Student: The target is called cytoplasmic protein, and its sequence is: MDLDPVVTNPDAYRVIFENDRVRVLEYRDQPGHRTQPHQHPDSVMYTLSSFRRKLGVGGREVEVELQAGEARWLDAQEHYGENIGDSPTHTIFVELKEPAPGAAPGAAPAGGQPLGPSA

The starting nanobody, numbered sequentially, is: QVQLVESGGGLVQTGGSLRLSCAASGRTSSLSGSGWFRQAPGKEREFVSSISWSGRGTFYANSVKGRFTISRDNAKNTVYLQMNSLKAEDTAVYYCAAAVFFIGGEMPPSLYDYWGQGTQVTVSS

Folding the sequences together gives this model.
């Protein structure tokens, strides 16, 4: 099962930088665009535009509005989204390749758990 | 099916410190983040701080930035709010909240699924 954003949503995500510590994705869409479900590791999201989105996992959906210039930490997670506003979504994700602090030696980078009830 | 219990409130003088705790029990594995809100008499409930489940994503309202620190003890399923340099305007009932779907930053109260009953913080001169 491959939930990598660049595999599941190649029209919206592209890699703009990568090394052995991080992968930086650029996300772009237009109003009405809906993603396939995908999974990020632990990441920093930085907004490059203001937008309104519906975000969902496991049958729970929420509407959020973010402003350009916000930086947010996202724990590893699986989700899908839809641009429900009237402006493009443009964001950067800096995905971490390191395991979470305190993880067992040799553990893979932190993987997501489903957010919310699984439907 | 999540219960949140706040503790650590009380009376403190201006410039003093308090540490609030929020212990979560029940089906906590579905939670992805927590927050603190406060409500003073005659005012609307306002955002104070939030933290992701891992403890690594933190965010603060401008009015408390630099004075308050949110943290999480994953082994105890407990979120803390360390409040330093307290001012009279910090007097409020403080509420712990938890969310199944958490996107970091300031989230409106409607996106939090579970709420504690609140703990009073009173800052006197």
């Amino acid at each position: 099962m491959d939930l990598d954003p660049v595999v599941t949503n190649p029209d919206a995500y592209r890699v703009i930088f990568e090394n052995d510590r991080v992968r930086v994705l650029e996300y772009r869409d237009q109003p009405g665009h809906r993603t396939q479900p995908h999974q990020h590791p632990d990441s920093v999201m930085y907004t490059l535009s203001s937008f309104r989105r519906k975000l969902g996992v496991g049958g729970r959906e929420v509407e959020v509005e973010l402003q350009a210039g916000e930086a947010r930490w996202l724990d590893a997670q699986e989700h899908y989204g839809e641009n429900i506003g009237d402006s493009p979504t443009h964001t950067i994700f800096v995905e971490l390749k390191e395991p979470a602090p305190g993880a067992a030696p040799g553990a893979a980078p932190a993987g997501g758990q489903p957010l919310g009830p699984s439907a | 099916q999540v219960q949140l219990v706040e503790s650590g409130g009380g009376l403190v003088q201006t410039g003093g410190s308090l540490r609030l705790s929020c212990a979560a029990s029940g089906r906590t594995s579905s939670l992805s983040g927590s927050g603190w809100f406060r409500q003073a008499p005659g005012k609307e409930r306002e955002f104070v701080s939030s933290i992701s489940w891992s403890g690594r994503g933190t965010f603060y309202a401008n009015s408390v930035k630099g004075r308050f620190t949110i943290s999480r003890d994953n082994a105890k399923n407990t979120v803390y709010l360390q409040m330093n340099s307290l001012k009279a305007e910090d007097t409020a009932v403080y509420y712990c909240a938890a969310a199944v779907f958490f996107i970091g930053g300031e989230m409106p109260p409607s996106l939090y699924d579970y709420w504690g009953q609140g703990t009073q913080v009173t800052v006197s001169s």

Tutor: All structures and changes in binding here are computed, with no measurement to confirm them.

Student: What happens with R to A at position 56, G to A at 104 and E to P at 106?

Tutor: Binder R56 forms a salt bridge with target D42 and rests against W73 and P101. G104's backbone hydrogen-bonds to target R72, which E106 grazes. The mutant ranks far worse, with no reliable pose. Alanine cannot replace arginine's charge or reach, though any of these edits could be responsible.

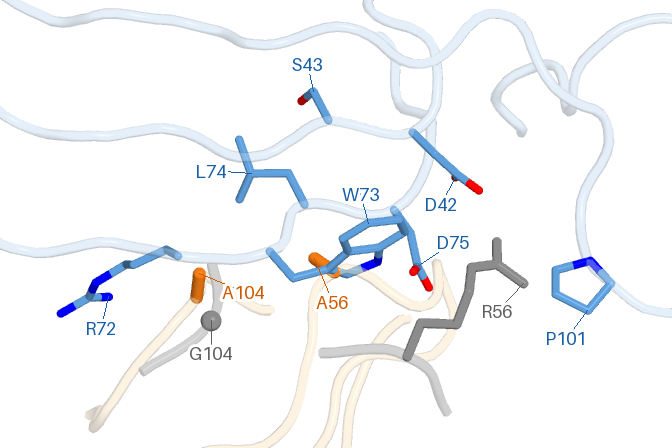
Edits at 56 and 104, overlaid on the parent pose near target D42, R72 and W73, with old side chains gray, new ones orange and target residues blue. These views use one predicted model apiece and draw its polar contacts as dashes; only those that persist from model to model count as bonds in the text.

Student: And I to L at position 103?

Tutor: This CDR3 isoleucine packs against target V64. Predicted affinity is about the same, so the parent sequence stays. Leucine touches L55, V64 and L66, suggesting that either side chain suits this hydrophobic patch.

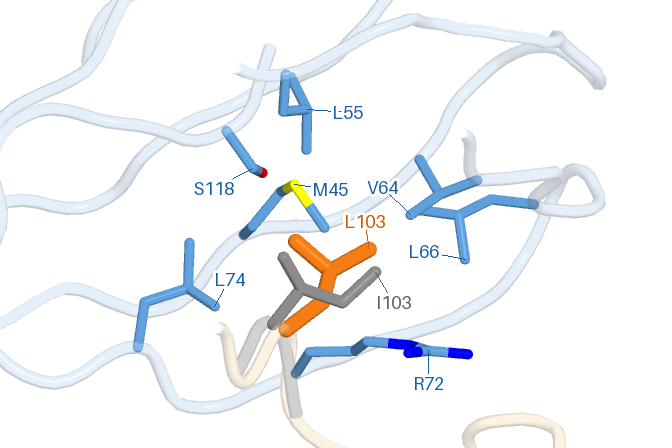
I to L at 103, with target L55, V64 and L66.

Student: What about G to F at position 57 with V to N at 100?

Tutor: G57 brushes target W73, and V100 brushes target R60. This scores far below the parent sequence, without a dependable pose. The added bulk or the added polarity may be at fault.

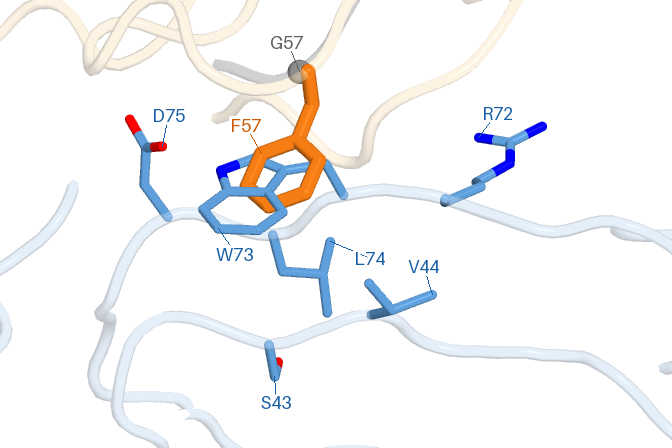
G to F at 57, overlaid on the parent pose near target W73.

Student: Suppose the only edit is G to N at position 57?

Tutor: From that same light contact with target W73, the modelled interface deteriorates sharply, and placement becomes uncertain. CDR2 may need glycine's small size or backbone freedom here.

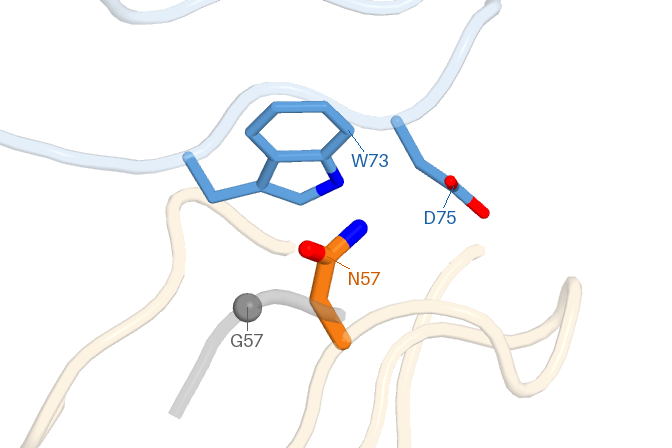
G to N at 57, with target W73 and D75.

Student: How does I to Q at position 103 fare?

Tutor: It replaces the side chain against target V64, and ranks far worse. No trustworthy pose emerges, probably because a polar amide suits the hydrophobic patch poorly.

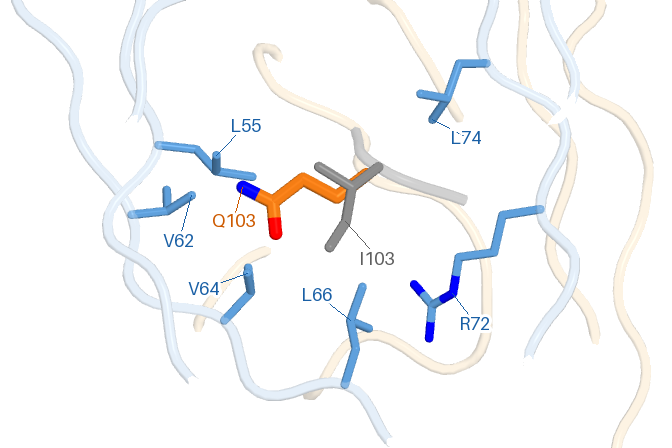
I to Q at 103, overlaid on the parent pose near target V64 and L66.

Student: What of S to R at position 32, S to T at 52 and R to T at 56?

Tutor: S32 skims target D75, S52 hydrogen-bonds to it, and R56 pairs with target D42. Predicted affinity is much lower, and the pose is unresolved. Losing the salt bridge is one possible cause among these edits.

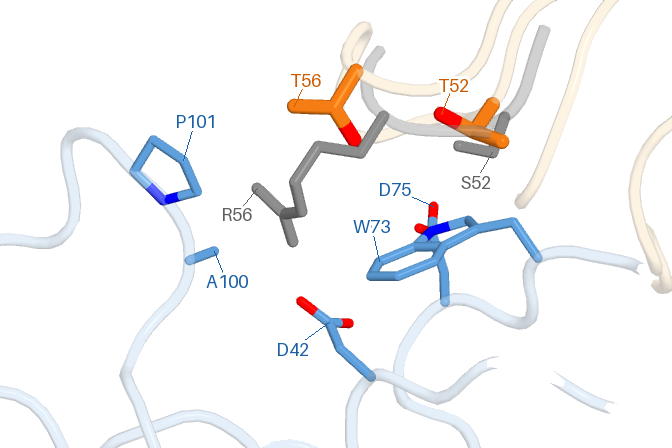
Edits at 52 and 56, with target D42, W73 and D75.

Student: And S to K at position 54, G to R at 57 and G to D at 105?

Tutor: S54 hydrogen-bonds to target D75 through side chain and backbone, while the glycines lightly touch target W73 and R72, respectively. The mutant scores far below the parent sequence and has no convincing pose. Replacing G57 might suffice, given the asparagine result.

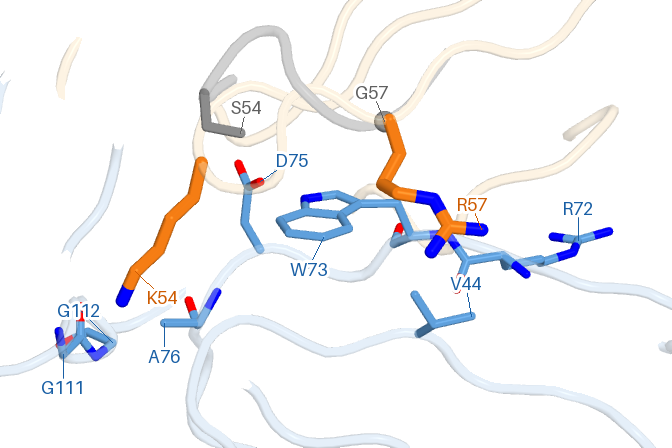
Edits at 54 and 57, overlaid on the parent pose near target W73 and D75.

Student: What about S to R at position 32, W to R at 53 and I to L at 103?

Tutor: S32 grazes target D75, W53's backbone bonds to it, and I103 meets target V64. This ranks better and becomes the parent sequence. In a shifted pose, R32 still grazes D75 and R53 keeps the backbone bond. L103 contacts target L55, V64 and L74, while binder V100 settles against R60. Leucine alone was neutral, so the arginines probably contribute, perhaps by complementing D75's negative charge.

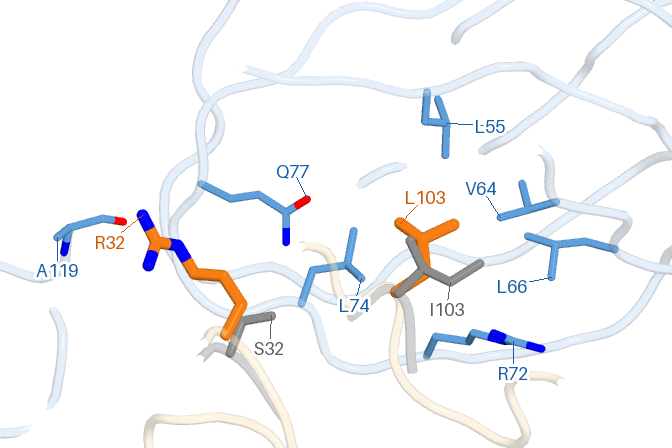
Edits at 32 and 103, with target L55, V64, L74 and Q77.

Student: How about S to D at position 54, F to Y at 102 and G to L at 105?

Tutor: S54 bonds to target D75, F102 brushes target L74 and Q77, and G105 brushes R72. The modelled interface deteriorates greatly, leaving no reliable pose. Aspartate could repel target D42 and D75, although its effect isn't isolated.

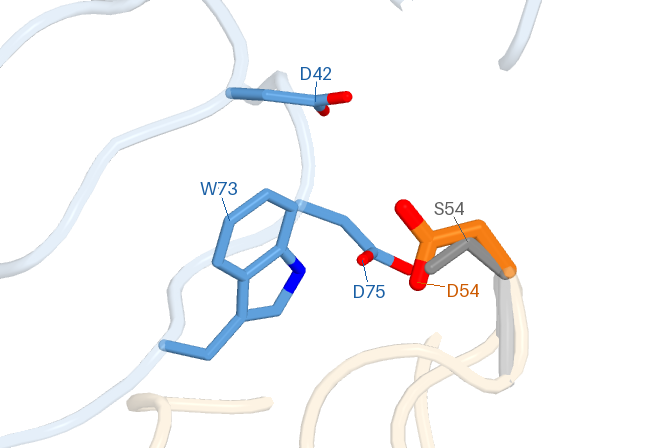
S to D at 54, overlaid on the parent pose near target D42 and D75.

Student: And S to N at position 54 with V to I at 100?

Tutor: The serine bonds to target D75, and the valine lies against target R60. Predicted affinity is higher, and both edits carry forward. N54 hydrogen-bonds to D42 as well as D75, plausibly because its amide reaches farther, while I100 stays on R60. As the pose shifts, binder L103 trades target L55 and V64 for M45, and binder F59 and F101 gain W73 and V64, respectively. Either edit could explain the improvement.

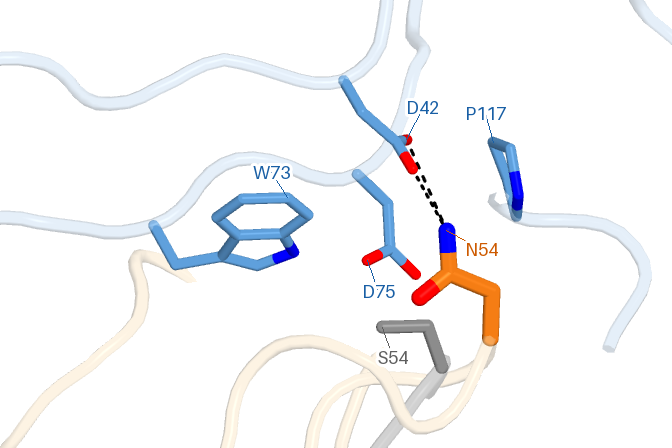
S to N at 54, with target D42, W73 and D75.

Student: What does R to H at position 56 do?

Tutor: Here R56 rests on target W73 and forms its salt bridge with E98. The mutant ranks worse. The pose moves, and histidine contacts W73 and P101 without a salt bridge, likely because it is shorter and mostly uncharged.

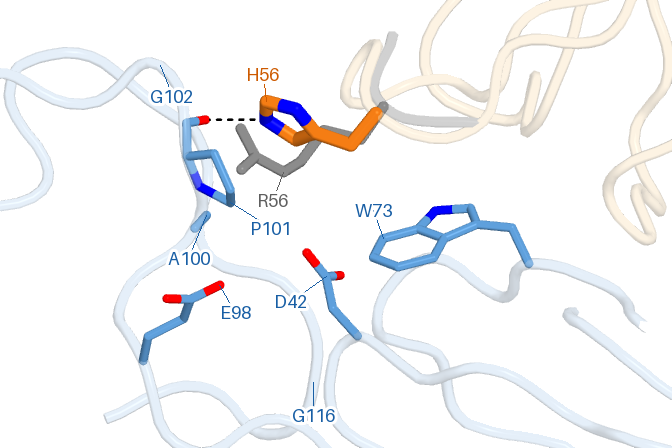
R to H at 56, with target W73, E98 and P101.

Student: What about R to I at position 32, N to D at 54 and L to P at 103?

Tutor: R32 skims target V57 and G58, N54 bonds to D42 and D75, and L103 nestles among target M45, L66, R72 and L74. This scores far below the parent sequence, with no credible pose. Charge repulsion at 54 or a proline distorting CDR3 could each account for it.

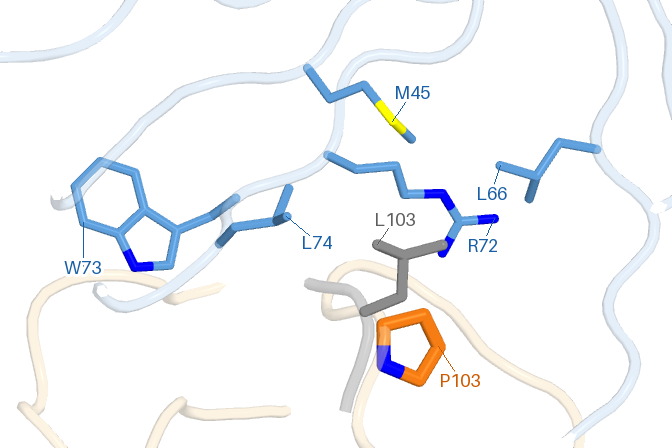
L to P at 103, overlaid on the parent pose near target M45, L66 and L74.

Student: And L to A at position 111?

Tutor: L111 makes only glancing contact with target R60, E63 and V64. The modelled interface improves, giving a new parent sequence. A111 packs against target V62. Binder R32 gains target V57 and a hydrogen bond to E78's backbone, and F101 gains G56, although the F59, F101 and L103 contacts with target W73, V64 and L66, respectively, disappear. A smaller side chain may let CDR3 seat better.

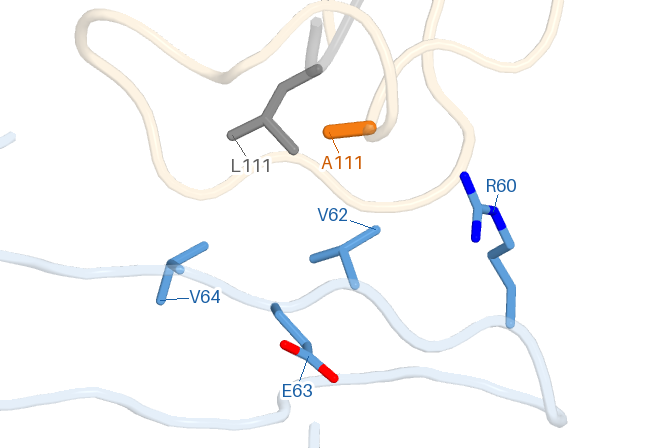
L to A at 111, with target R60, V62 and V64.

Student: How do R to Q at position 32, N to S at 54 and F to W at 102 fare?

Tutor: R32 holds target V57 and E78, N54 links D42 and D75, and F102 grazes target Q77. Predicted affinity is far lower. Q32 only brushes V57 and Q77, S54 bonds to D75 alone, and W102 skims W73 and Q77. The lost hydrogen bonds probably matter, despite a new one from binder L103's backbone to target R72.

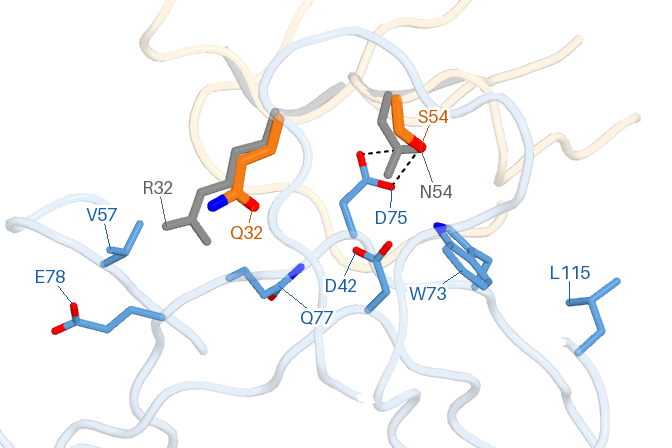
Edits at 32 and 54, with target D42, V57, D75 and E78.

Student: And I to V at position 100 with E to L at 106?

Tutor: I100 leans on target R60, and E106 lightly touches target R72. The mutant ranks far worse. Both replacements keep those contacts, but binder F101 loses target G56 and binder M107 loses V64. These small changes don't fully explain the drop. Losing negative charge near R72 may contribute.

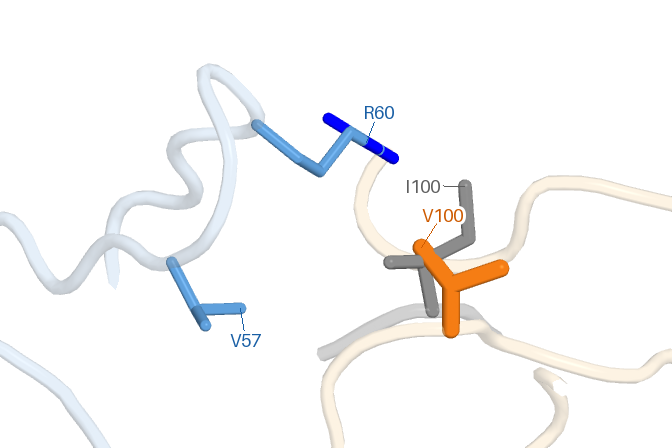
I to V at 100, with target V57 and R60.

Student: Which design is best overall?

Tutor: The one carrying R32, R53, N54, I100, L103 and A111 ranks far better than the start, with a confidently modelled interface: QVQLVESGGGLVQTGGSLRLSCAASGRTSSLRGSGWFRQAPGKEREFVSSISRNGRGTFYANSVKGRFTISRDNAKNTVYLQMNSLKAEDTAVYYCAAAIFFLGGEMPPSAYDYWGQGTQVTVSS

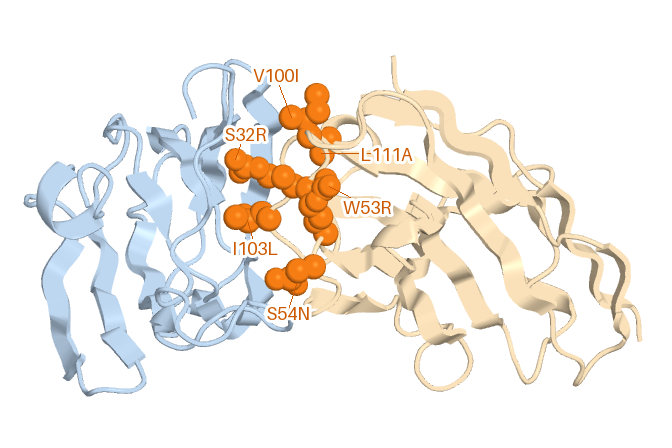
The final complex, with target pale blue, binder pale orange and changed side chains as orange spheres.

Student: What does this target want from a binder?

Tutor: The predictions favor hydrogen-bond donors facing target D42 and D75, supplied by binder S52, N54 and the backbone at 53. They favor arginine at 56, for a salt bridge and packing on target W73, and the best design has another at 32 reaching E78's backbone.

In CDR3, they favor hydrophobic side chains: F101 against target L55, V57 and V62, leucine or isoleucine at 103, M107 against V64, and a small alanine at 111. Binder I100 and the salt-bridging D113 meet target R60, while G104's backbone bonds to R72.

They argue against replacing G57, putting histidine at 56 or putting polar glutamine at 103. Aspartate at 54 and proline at 103 also look unfavorable, though both appear only alongside other edits.